Researcher: The surface this binder covers is a largely hydrophobic stretch of β-strands, bordered by loops and arginine-rich helices, on an APH domain-containing protein from Polyporaceae.

The target is: MPSSPSNTKAKPPAKLRIQPLPRFPDIVLALNVIDTDPPRFHWYLFVPNADATADAHLDVQPGLKMHATTDYSPSETDRRWCFDATPTTLATDEGGLAAAATVGRLKPDSGSDDGRGARSQDALREMLARIPVDVVPEADKGREPKFTCRVWVREALRRMHEAGLRGLPGRGRAGGGDVALWGRGGEGDRG

The starting 63-residue minibinder is: MERFPYIKNSPNADKEAEKLVEELKKEGFKVELLEHYARIGGKDYIFYLILTDDDVFLFYKKI

Co-folded model of the target and the binder:
Amino acid sequence: MPSSPSNTKAKPPAKLRIQPLPRFPDIVLALNVIDTDPPRFHWYLFVPNADATADAHLDVQPGLKMHATTDYSPSETDRRWCFDATPTTLATDEGGLAAAATVGRLKPDSGSDDGRGARSQDALREMLARIPVDVVPEADKGREPKFTCRVWVREALRRMHEAGLRGLPGRGRAGGGDVALWGRGGEGDRG
Amino acid sequence: MERFPYIKNSPNADKEAEKLVEELKKEGFKVELLEHYARIGGKDYIFYLILTDDDVFLFYKKI
């Protein structure tokens, strides 16, 4: 007996829950869904702003999104990558997010942190702005046929590691003590 | 160590992710594995995000 069907009515995607929200001085990698069949992702870094009045932001964290994008291209037929740093927010139930993880921490400015990390955030932005766009780094050749947002993120992670901003142990070096990982499946969704 | 793709959709993504994690650990890396599932476009997926000090991999499968 043939029963019908495939059910073609899509439910909205389940949202990843990010709880607790990342706070300064975390550096967060996030993956946004940009297509559904098959899934495709936009990769970006998010750095929370320092926030002295945080009670009003229990379910939303403001911060700086940093990524490589083609959104500023001159035309549809002249697509060009550029670095972009844009103020944004990250919500506990952020729609369209496939994964998020803390991948590093900013270092506090010694003796001169007047915005509680504004300089550290600007220093990271300046470091990442120097990543060449439209260039596949040597470390990625043979595995990445072309430059994309993902390729940019991998180079960013390498530069963050070299600068001592990653929380994970390097190749045989002293490890990051980061225990909180957002984006572990199921558990983050249930929280 | 065998070269792994950075992104792979595979019905065996769980086993492939575990194999990659073990191989990276043998090379001396610390490795974080993130699992997450979500419904995307009416289909259910589980994602395995694999992070090291300077690299990241995404394996996933439809369930």
């Amino acid at each position: 007996m043939p029963s019908s069907p495939s059910n073609t009515k899509a439910k909205p995607p389940a949202k990843l829950r990010i709880q607790p929200l990342p706070r300064f001085p975390d550096i967060v990698l996030a993956l946004n869904v940009i297509d559904t069949d098959p899934p495709r992702f936009h990769w970006y870094l998010f750095v929370p702003n320092a926030d002295a009045t945080a009670d009003a932001h229990l379910d939303v964290q403001p911060g700086l999104k940093m990524h490589a994008t083609t959104d500023y291209s001159p035309s549809e037929t002249d697509r060009r990558w550029c670095f972009d740093a844009t103020p944004t927010t990250l919500a506990t139930d952020e729609g369209g997010l496939a994964a998020a993880a803390t991948v590093g921490r900013l270092k506090p400015d010694s003796g001169s942190d007047d915005g509680r990390g504004a300089r550290s955030q600007d220093a990271l932005r300046e470091m990442l702005a120097r990543i060449p766009v439209d260039v596949v780094p040597e470390a990625d050749k043979g595995r990445e046929p072309k430059f994309t947002c993902r390729v940019w993120v991998r180079e960013a992670l390498r530069r963050m590691h070299e600068a001592g901003l990653r929380g994970l142990p390097g190749r045989g070096r002293a490890g990051g003590g980061d225990v909180a990982l957002w984006g572990r499946g199921g558990e983050g969704d249930r929280g | 160590m065998e070269r792994f793709p950075y992104i792979k959709n595979s019905p065996n993504a769980d086993k492939e992710a575990e194999k990659l994690v073990e191989e990276l650990k043998k090379e001396g890396f610390k490795v974080e594995l993130l699992e997450h599932y979500a419904r995307i476009g009416g289909k259910d997926y589980i994602f395995y995000l694999i992070l090291t000090d300077d690299d990241v991999f995404l394996f996933y499968k439809k369930i």

Modeller: All structures and binding effects here are computed predictions, not measurements. Mutations are always in the binder, the residues they touch belong to the target, and each trial is compared with the baseline, the best design so far.

Researcher: Glu35, in the binder's second strand, grazes target Gly183. Would I regret ordering Glu35Asp?

Modeller: Not really; predicted binding is unchanged, and the baseline stays. The shorter acid has no steady contact, but had little to lose.

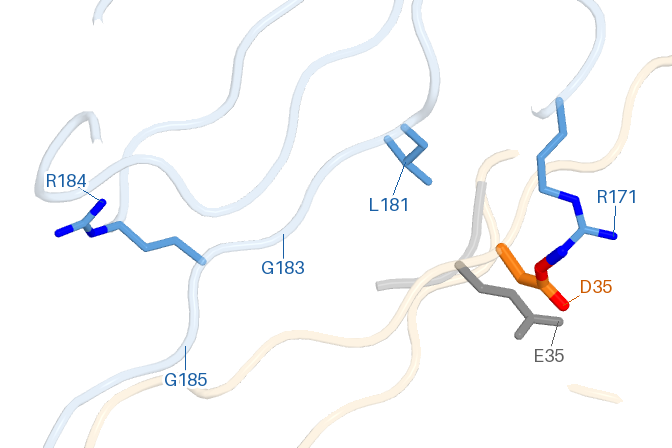
Glu35Asp near target Leu181 and Gly183, with the old side chain gray, the new one orange and target residues blue. These views use one predicted model apiece and draw its polar contacts as dashes; the text goes by what most predictions agree on, which may be fewer bonds.

Researcher: Strand residues Arg39 and Phe57 brush Pro13 and Arg143 respectively, while Leu58 rests against Phe41 and Trp43. How does Arg39Glu/Phe57Ser/Leu58Trp change affinity?

Modeller: It is predicted to stay level, so none is kept. Glu39 and Ser57 make no lasting contact, while Trp58 reaches Leu29, Leu31, Trp43 and Ala99. The binder shifts and its Tyr60 leaves Pro39, perhaps offsetting the larger ring's reach.

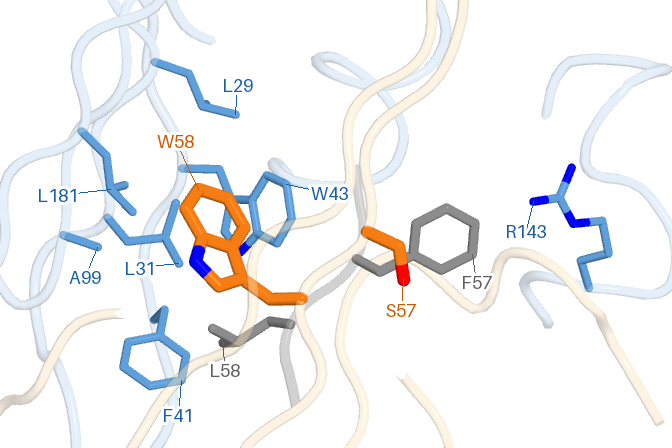
Leu58Trp and Phe57Ser with target Leu29, Leu31, Phe41, Trp43 and Arg143.

Researcher: Loop residue Phe29 has no steady target partner. Would Phe29Tyr be an upgrade?

Modeller: More of a wash, as modelled, and the baseline holds. The added hydroxyl finds no partner either.

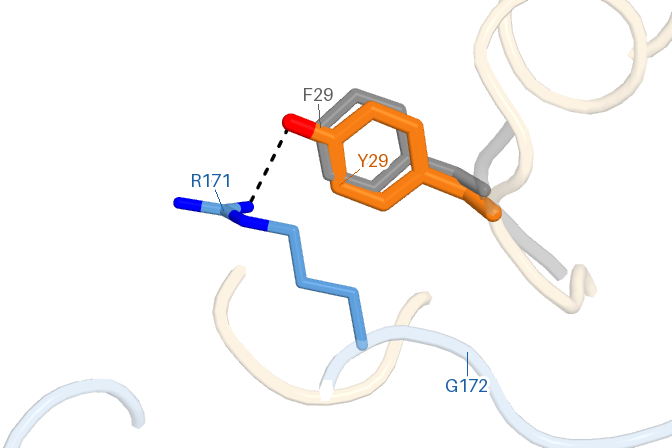
Phe29Tyr near target Arg171 and Gly172.

Researcher: Loop residue Tyr6 hydrogen-bonds to Asp140 and Arg143 and also touches Glu144 and Arg154. Tell me whether Tyr6Gln gains or loses affinity.

Modeller: It gains predicted affinity and becomes the baseline. Gln6 hydrogen-bonds to Arg150 and lies against Arg154. The binder resettles, bringing its Phe47 to Ala98 and its Val56 to Leu29, which may explain the gain.

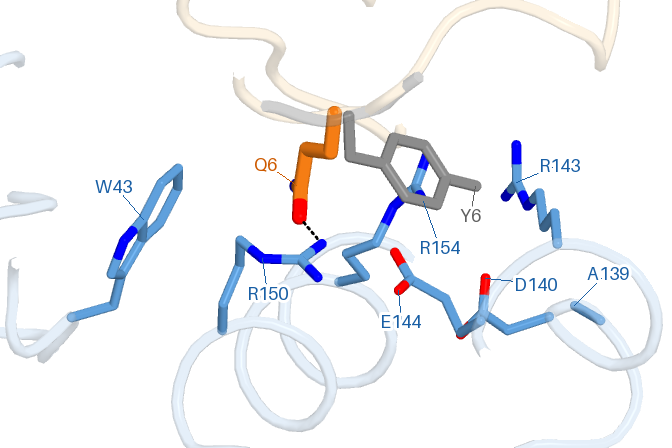
Tyr6Gln with target Asp140, Arg143, Arg150 and Arg154.

Researcher: Lys30, in a loop, just reaches Leu168. Is Lys30Tyr an order I'd regret?

Modeller: Probably; predicted binding gets far worse. The ring covers Leu168, Pro169 and Gly170, but the binder moves, parting its His36 from Trp182 and its Ile40 from Phe41. Local packing may come at the expense of the wider fit.

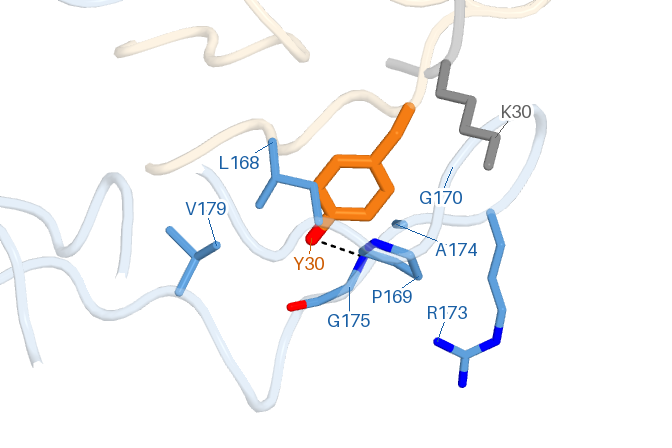
Lys30Tyr with target Leu168, Pro169 and Gly170.

Researcher: Phe47, in the third strand, contacts Phe41 and Ala98. What does Phe47Leu do to affinity?

Modeller: It is predicted to raise it, and joins the baseline. Leucine keeps both partners, while binder Gln6 switches its hydrogen bond to Arg154. A smaller hydrophobic side chain may let the sheet seat better.

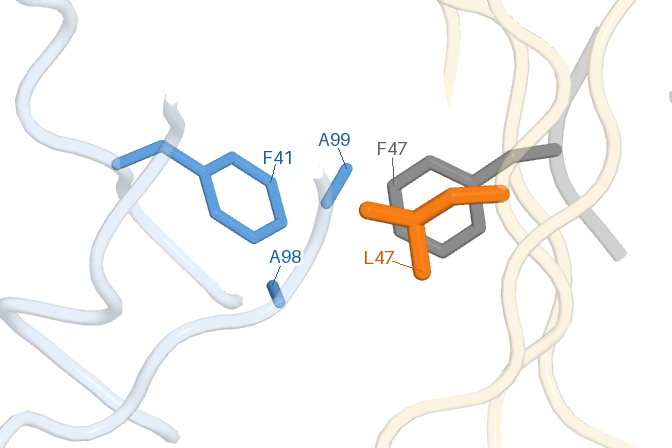
Phe47Leu with target Phe41, Ala98 and Ala99.

Researcher: Along that strand, Leu51 touches Val103. Suppose someone swaps in Leu51Phe. An upgrade?

Modeller: No, a computed tie, so leucine stays. The ring adds Leu29 and Ala101, but binder Lys30 leaves Leu168, possibly an even trade.

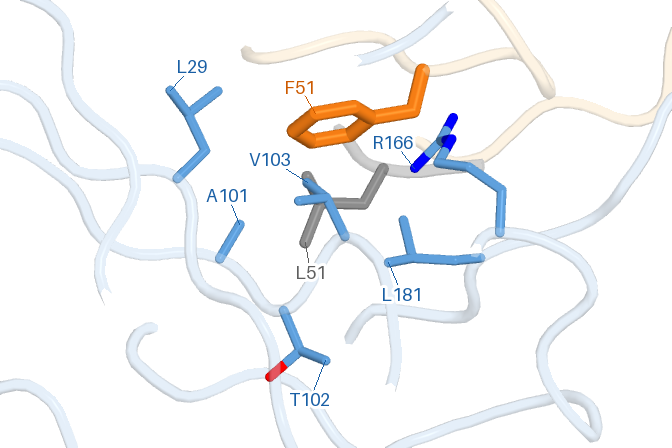
Leu51Phe with target Leu29, Ala101 and Val103.

Researcher: In the second strand, Glu32 touches Leu168, and Ile40 nestles among Val33, Thr36, Pro39 and Phe41. Loop residue Asp53 meets His161 and makes a backbone hydrogen bond to Arg166. Does Glu32Gln/Ile40His/Asp53Gln gain or lose affinity?

Modeller: It loses heavily in the prediction. Gln32 keeps Leu168, and Gln53 adds hydrogen bonds to His161 and the Leu168 and Gly170 backbones. His40 gives up Pro39 and Phe41. A polar ring may suit that hydrophobic patch poorly, though its effect isn't isolated.

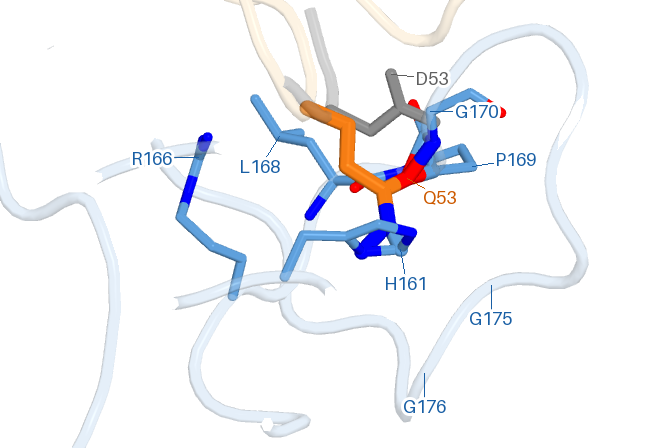
Asp53Gln with target His161, Arg166, Leu168 and Gly170.

Researcher: Gln6 now bonds to Arg154, and Phe29 touches Trp182. Second-strand His36 meets Ile18, Ala99 and the Ala100 backbone. Would I regret Gln6Tyr/Phe29Ile/His36Asn?

Modeller: Not really; modelled binding holds, as does the baseline. Tyr6 regains Asp140 and Arg143, Ile29 loses contact, and Asn36 bonds to the Ala98 backbone and touches Trp182. Gains and losses may cancel.

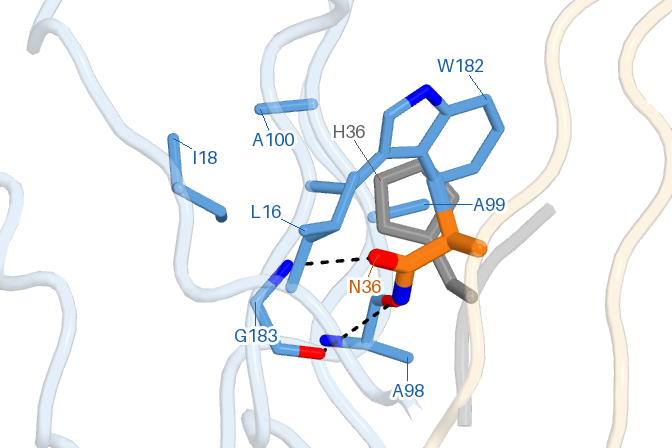
His36Asn with target Ile18, Ala98, Ala100 and Trp182.

Researcher: Second-strand Ala38 sits against Ala98, with Glu32 on Leu168 and Ile40 in its hydrophobic patch. How does Glu32Tyr/Ala38Tyr/Ile40Leu change affinity?

Modeller: Predicted affinity falls sharply. The binder can't be placed reliably, so its new contacts are unknown. Tyrosine may be too bulky where alanine fits, but that is conjecture.

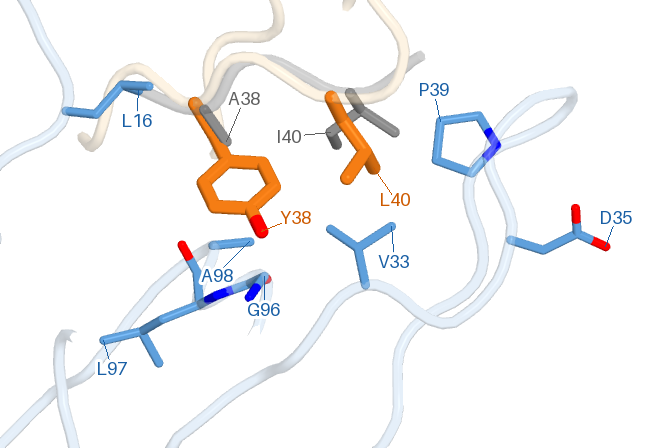
Ile40Leu and Ala38Tyr laid onto the baseline's pose, near target Val33, Pro39 and Ala98.

Researcher: Val56, in the fourth strand, lies against Trp43 and Leu157. Would Val56Asp be an upgrade?

Modeller: No, a large predicted downgrade. Aspartate forms salt bridges with Arg150 and Arg154 but loses Leu157, and binder Gln6 loses its hydrogen bond. Stripping water from a charge beside Trp43 probably costs more than the bridges repay.

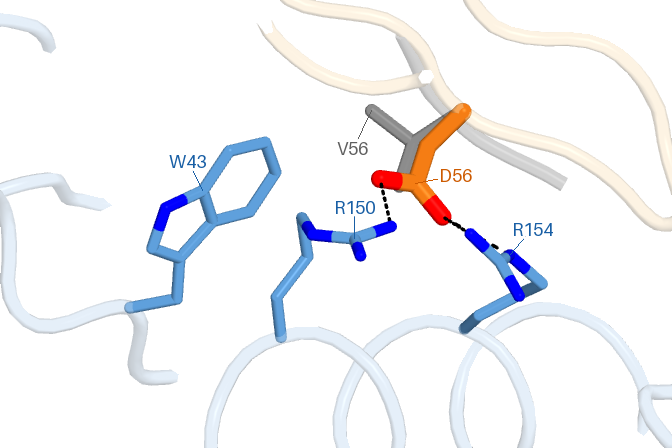
Val56Asp with target Trp43, Arg150 and Arg154, the old binder laid onto the new pose.

Researcher: Third-strand Lys43 only skims Asp37. Tell me whether Lys43His gains or loses affinity.

Modeller: Neither, by prediction, so lysine stays. Histidine has no steady contact, suggesting this position contributes little.

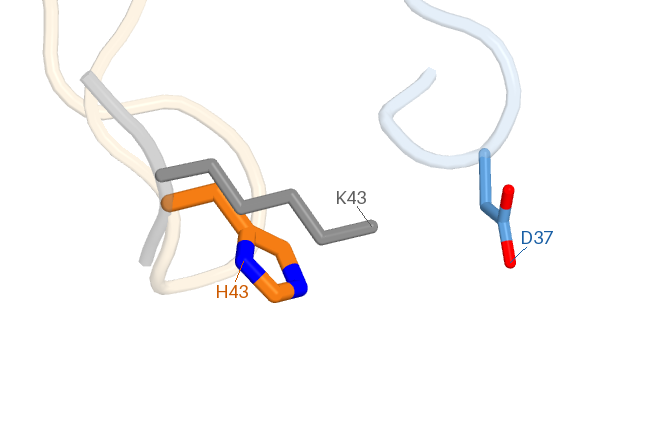
Lys43His near target Asp37.

Researcher: Phe29 touches Trp182, Lys30 touches Leu168, and Leu47 meets Phe41 and Ala98. Would I regret ordering Phe29Ile/Lys30Glu/Leu47Phe?

Modeller: Probably; computed binding is far worse. Ile29 disengages, Glu30 forms a salt bridge with Arg171, and Phe47 keeps only Phe41. Undoing the favorable leucine plausibly contributes, but the blame can't be divided.

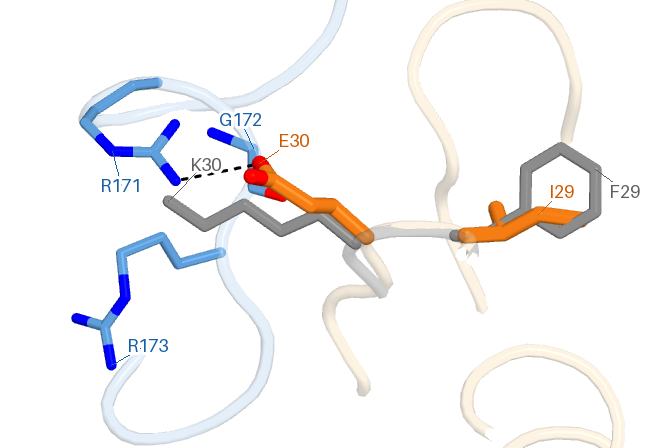
Lys30Glu and Phe29Ile near target Arg171 and Arg173, the old binder laid onto the new pose.

Researcher: Asp53 still meets His161 and Arg166. How does Asp53Asn affect affinity?

Modeller: It is expected to leave it unchanged, and isn't kept. Asparagine retains both partners and bonds to the Leu168 backbone, perhaps merely replacing a bond to water.

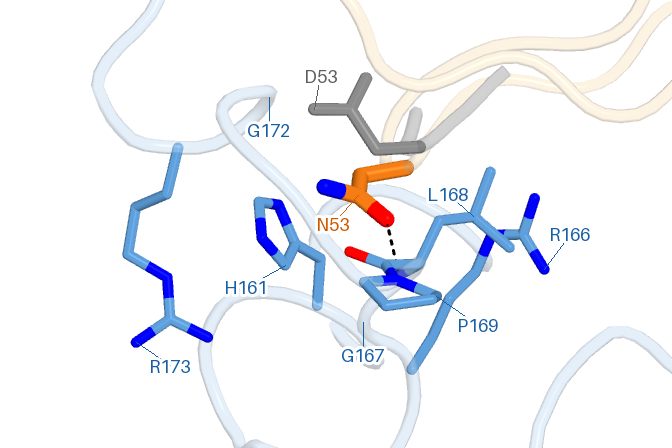
Asp53Asn with target His161, Arg166 and Leu168.

Researcher: Ile40 occupies its patch, third-strand Leu49 brushes Ala99 and Ala101, and loop residue Asp54 touches Arg158 and His161. Is Ile40Met/Leu49Met/Asp54His an upgrade?

Modeller: No, a modelled downgrade. Met40 loses Thr36, Met49 reaches Leu29 and Leu31, and His54 keeps the same neighbors. Losing isoleucine's branched shape or the negative charge near Arg158 could be responsible.

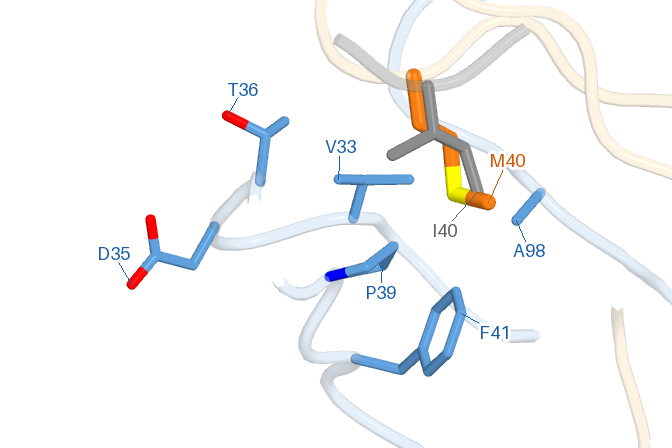
Ile40Met with target Val33, Thr36, Pro39 and Phe41.

Researcher: Second-strand Tyr37 leans on Lys15. Does Tyr37Ser gain or lose affinity?

Modeller: Neither, as computed, and the baseline stands. Serine only grazes Ala98, so the ring's contact seems dispensable.

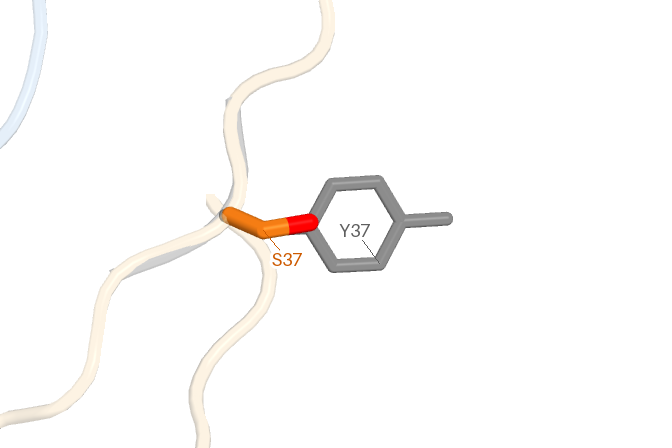
Tyr37Ser, the old binder laid onto the new pose, with no target residue close enough to draw.

Researcher: Gln6 bonds to Arg154, first-strand Ile7 lightly touches Trp43 and Arg150, and Phe57 has no steady partner. Would I regret Gln6Tyr/Ile7Glu/Phe57Trp?

Modeller: No, predicted binding improves, making this the baseline. Tyr6 hydrogen-bonds to Arg143 and Arg154. Glu7 hydrogen-bonds to Trp43 and forms a salt bridge with Arg150, while Trp57 just brushes Arg143. Glutamate's fit to this basic edge is a plausible cause, though no variant isolates it.

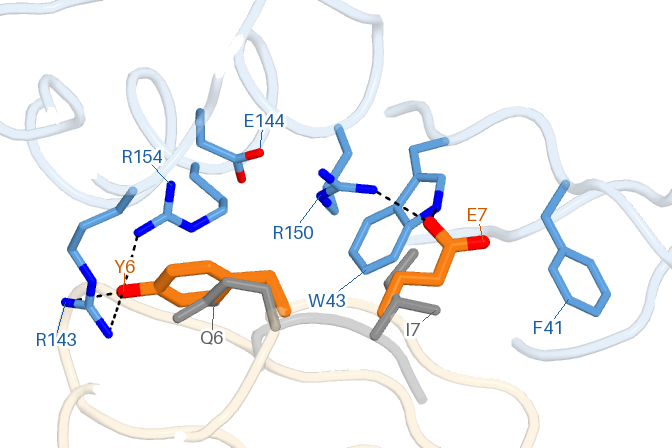
Gln6Tyr and Ile7Glu with target Trp43, Arg143, Arg150 and Arg154.

Researcher: On this baseline, Asp53 touches Leu168 as well as His161 and Arg166. How does Asp53Asn change affinity here?

Modeller: Predicted affinity is about the same, so aspartate stays. Asparagine again bonds to the Leu168 backbone, and binder Asp54 bonds to His161, but binder Tyr6 loses its bond to Arg154, possibly balancing them.

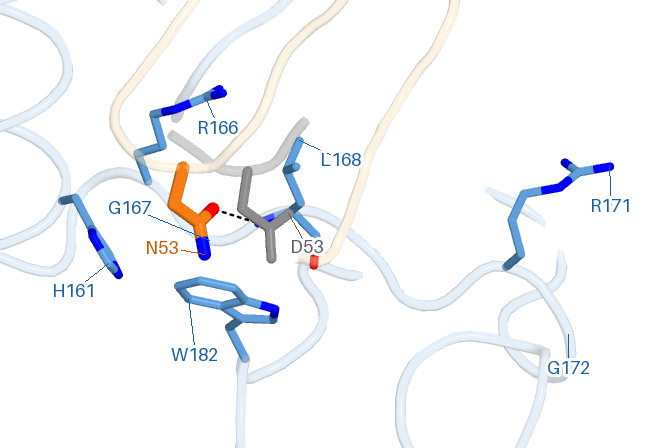
Asp53Asn with target His161, Arg166, Gly167 and Leu168.

Researcher: Which design comes out best overall?

Modeller: The one differing from the start by Ile7Glu/Phe47Leu/Phe57Trp. It is predicted to bind far better than the start, with a confidently modelled interface.

Its sequence is: MERFPYEKNSPNADKEAEKLVEELKKEGFKVELLEHYARIGGKDYILYLILTDDDVWLFYKKI

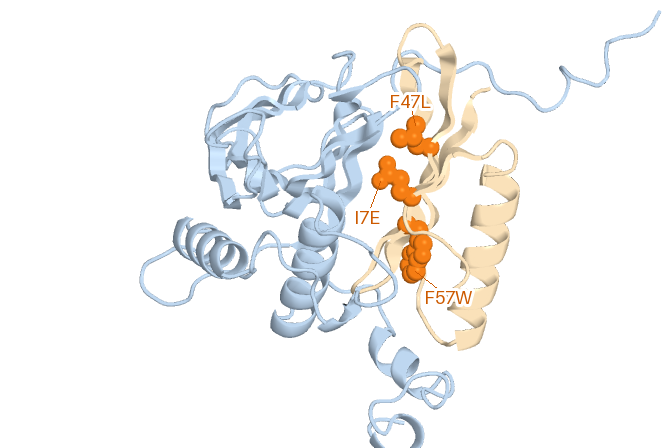
The final complex, target pale blue and binder pale orange, with side chains that differ from the start as orange spheres.

Researcher: What does this target want from a binder?

Modeller: The predictions favor a hydrophobic sheet face of modest side chains: binder Ile40, Leu47, Val56 and Leu58 covering target Val33, Pro39, Phe41, Trp43 and Leu157. At position 47, they prefer leucine to phenylalanine.

Around that core, they favor polar partners for the target's arginines. Binder Glu7 pairs with Arg150 and Asp55 with Arg154, while binder positions 52 and 53 hold Arg166 through backbone hydrogen bonds. Position 6 suits a hydrogen-bonding side chain, but the choice depends on context: glutamine wins as a single mutation, yet the best design has tyrosine.

They argue against a charge at binder position 56 or tyrosine at 30, and, less certainly, against replacing Ile40, which changes only alongside other mutations. Extra contacts alone don't ensure better predicted binding, especially when the hydrophobic core pays for them.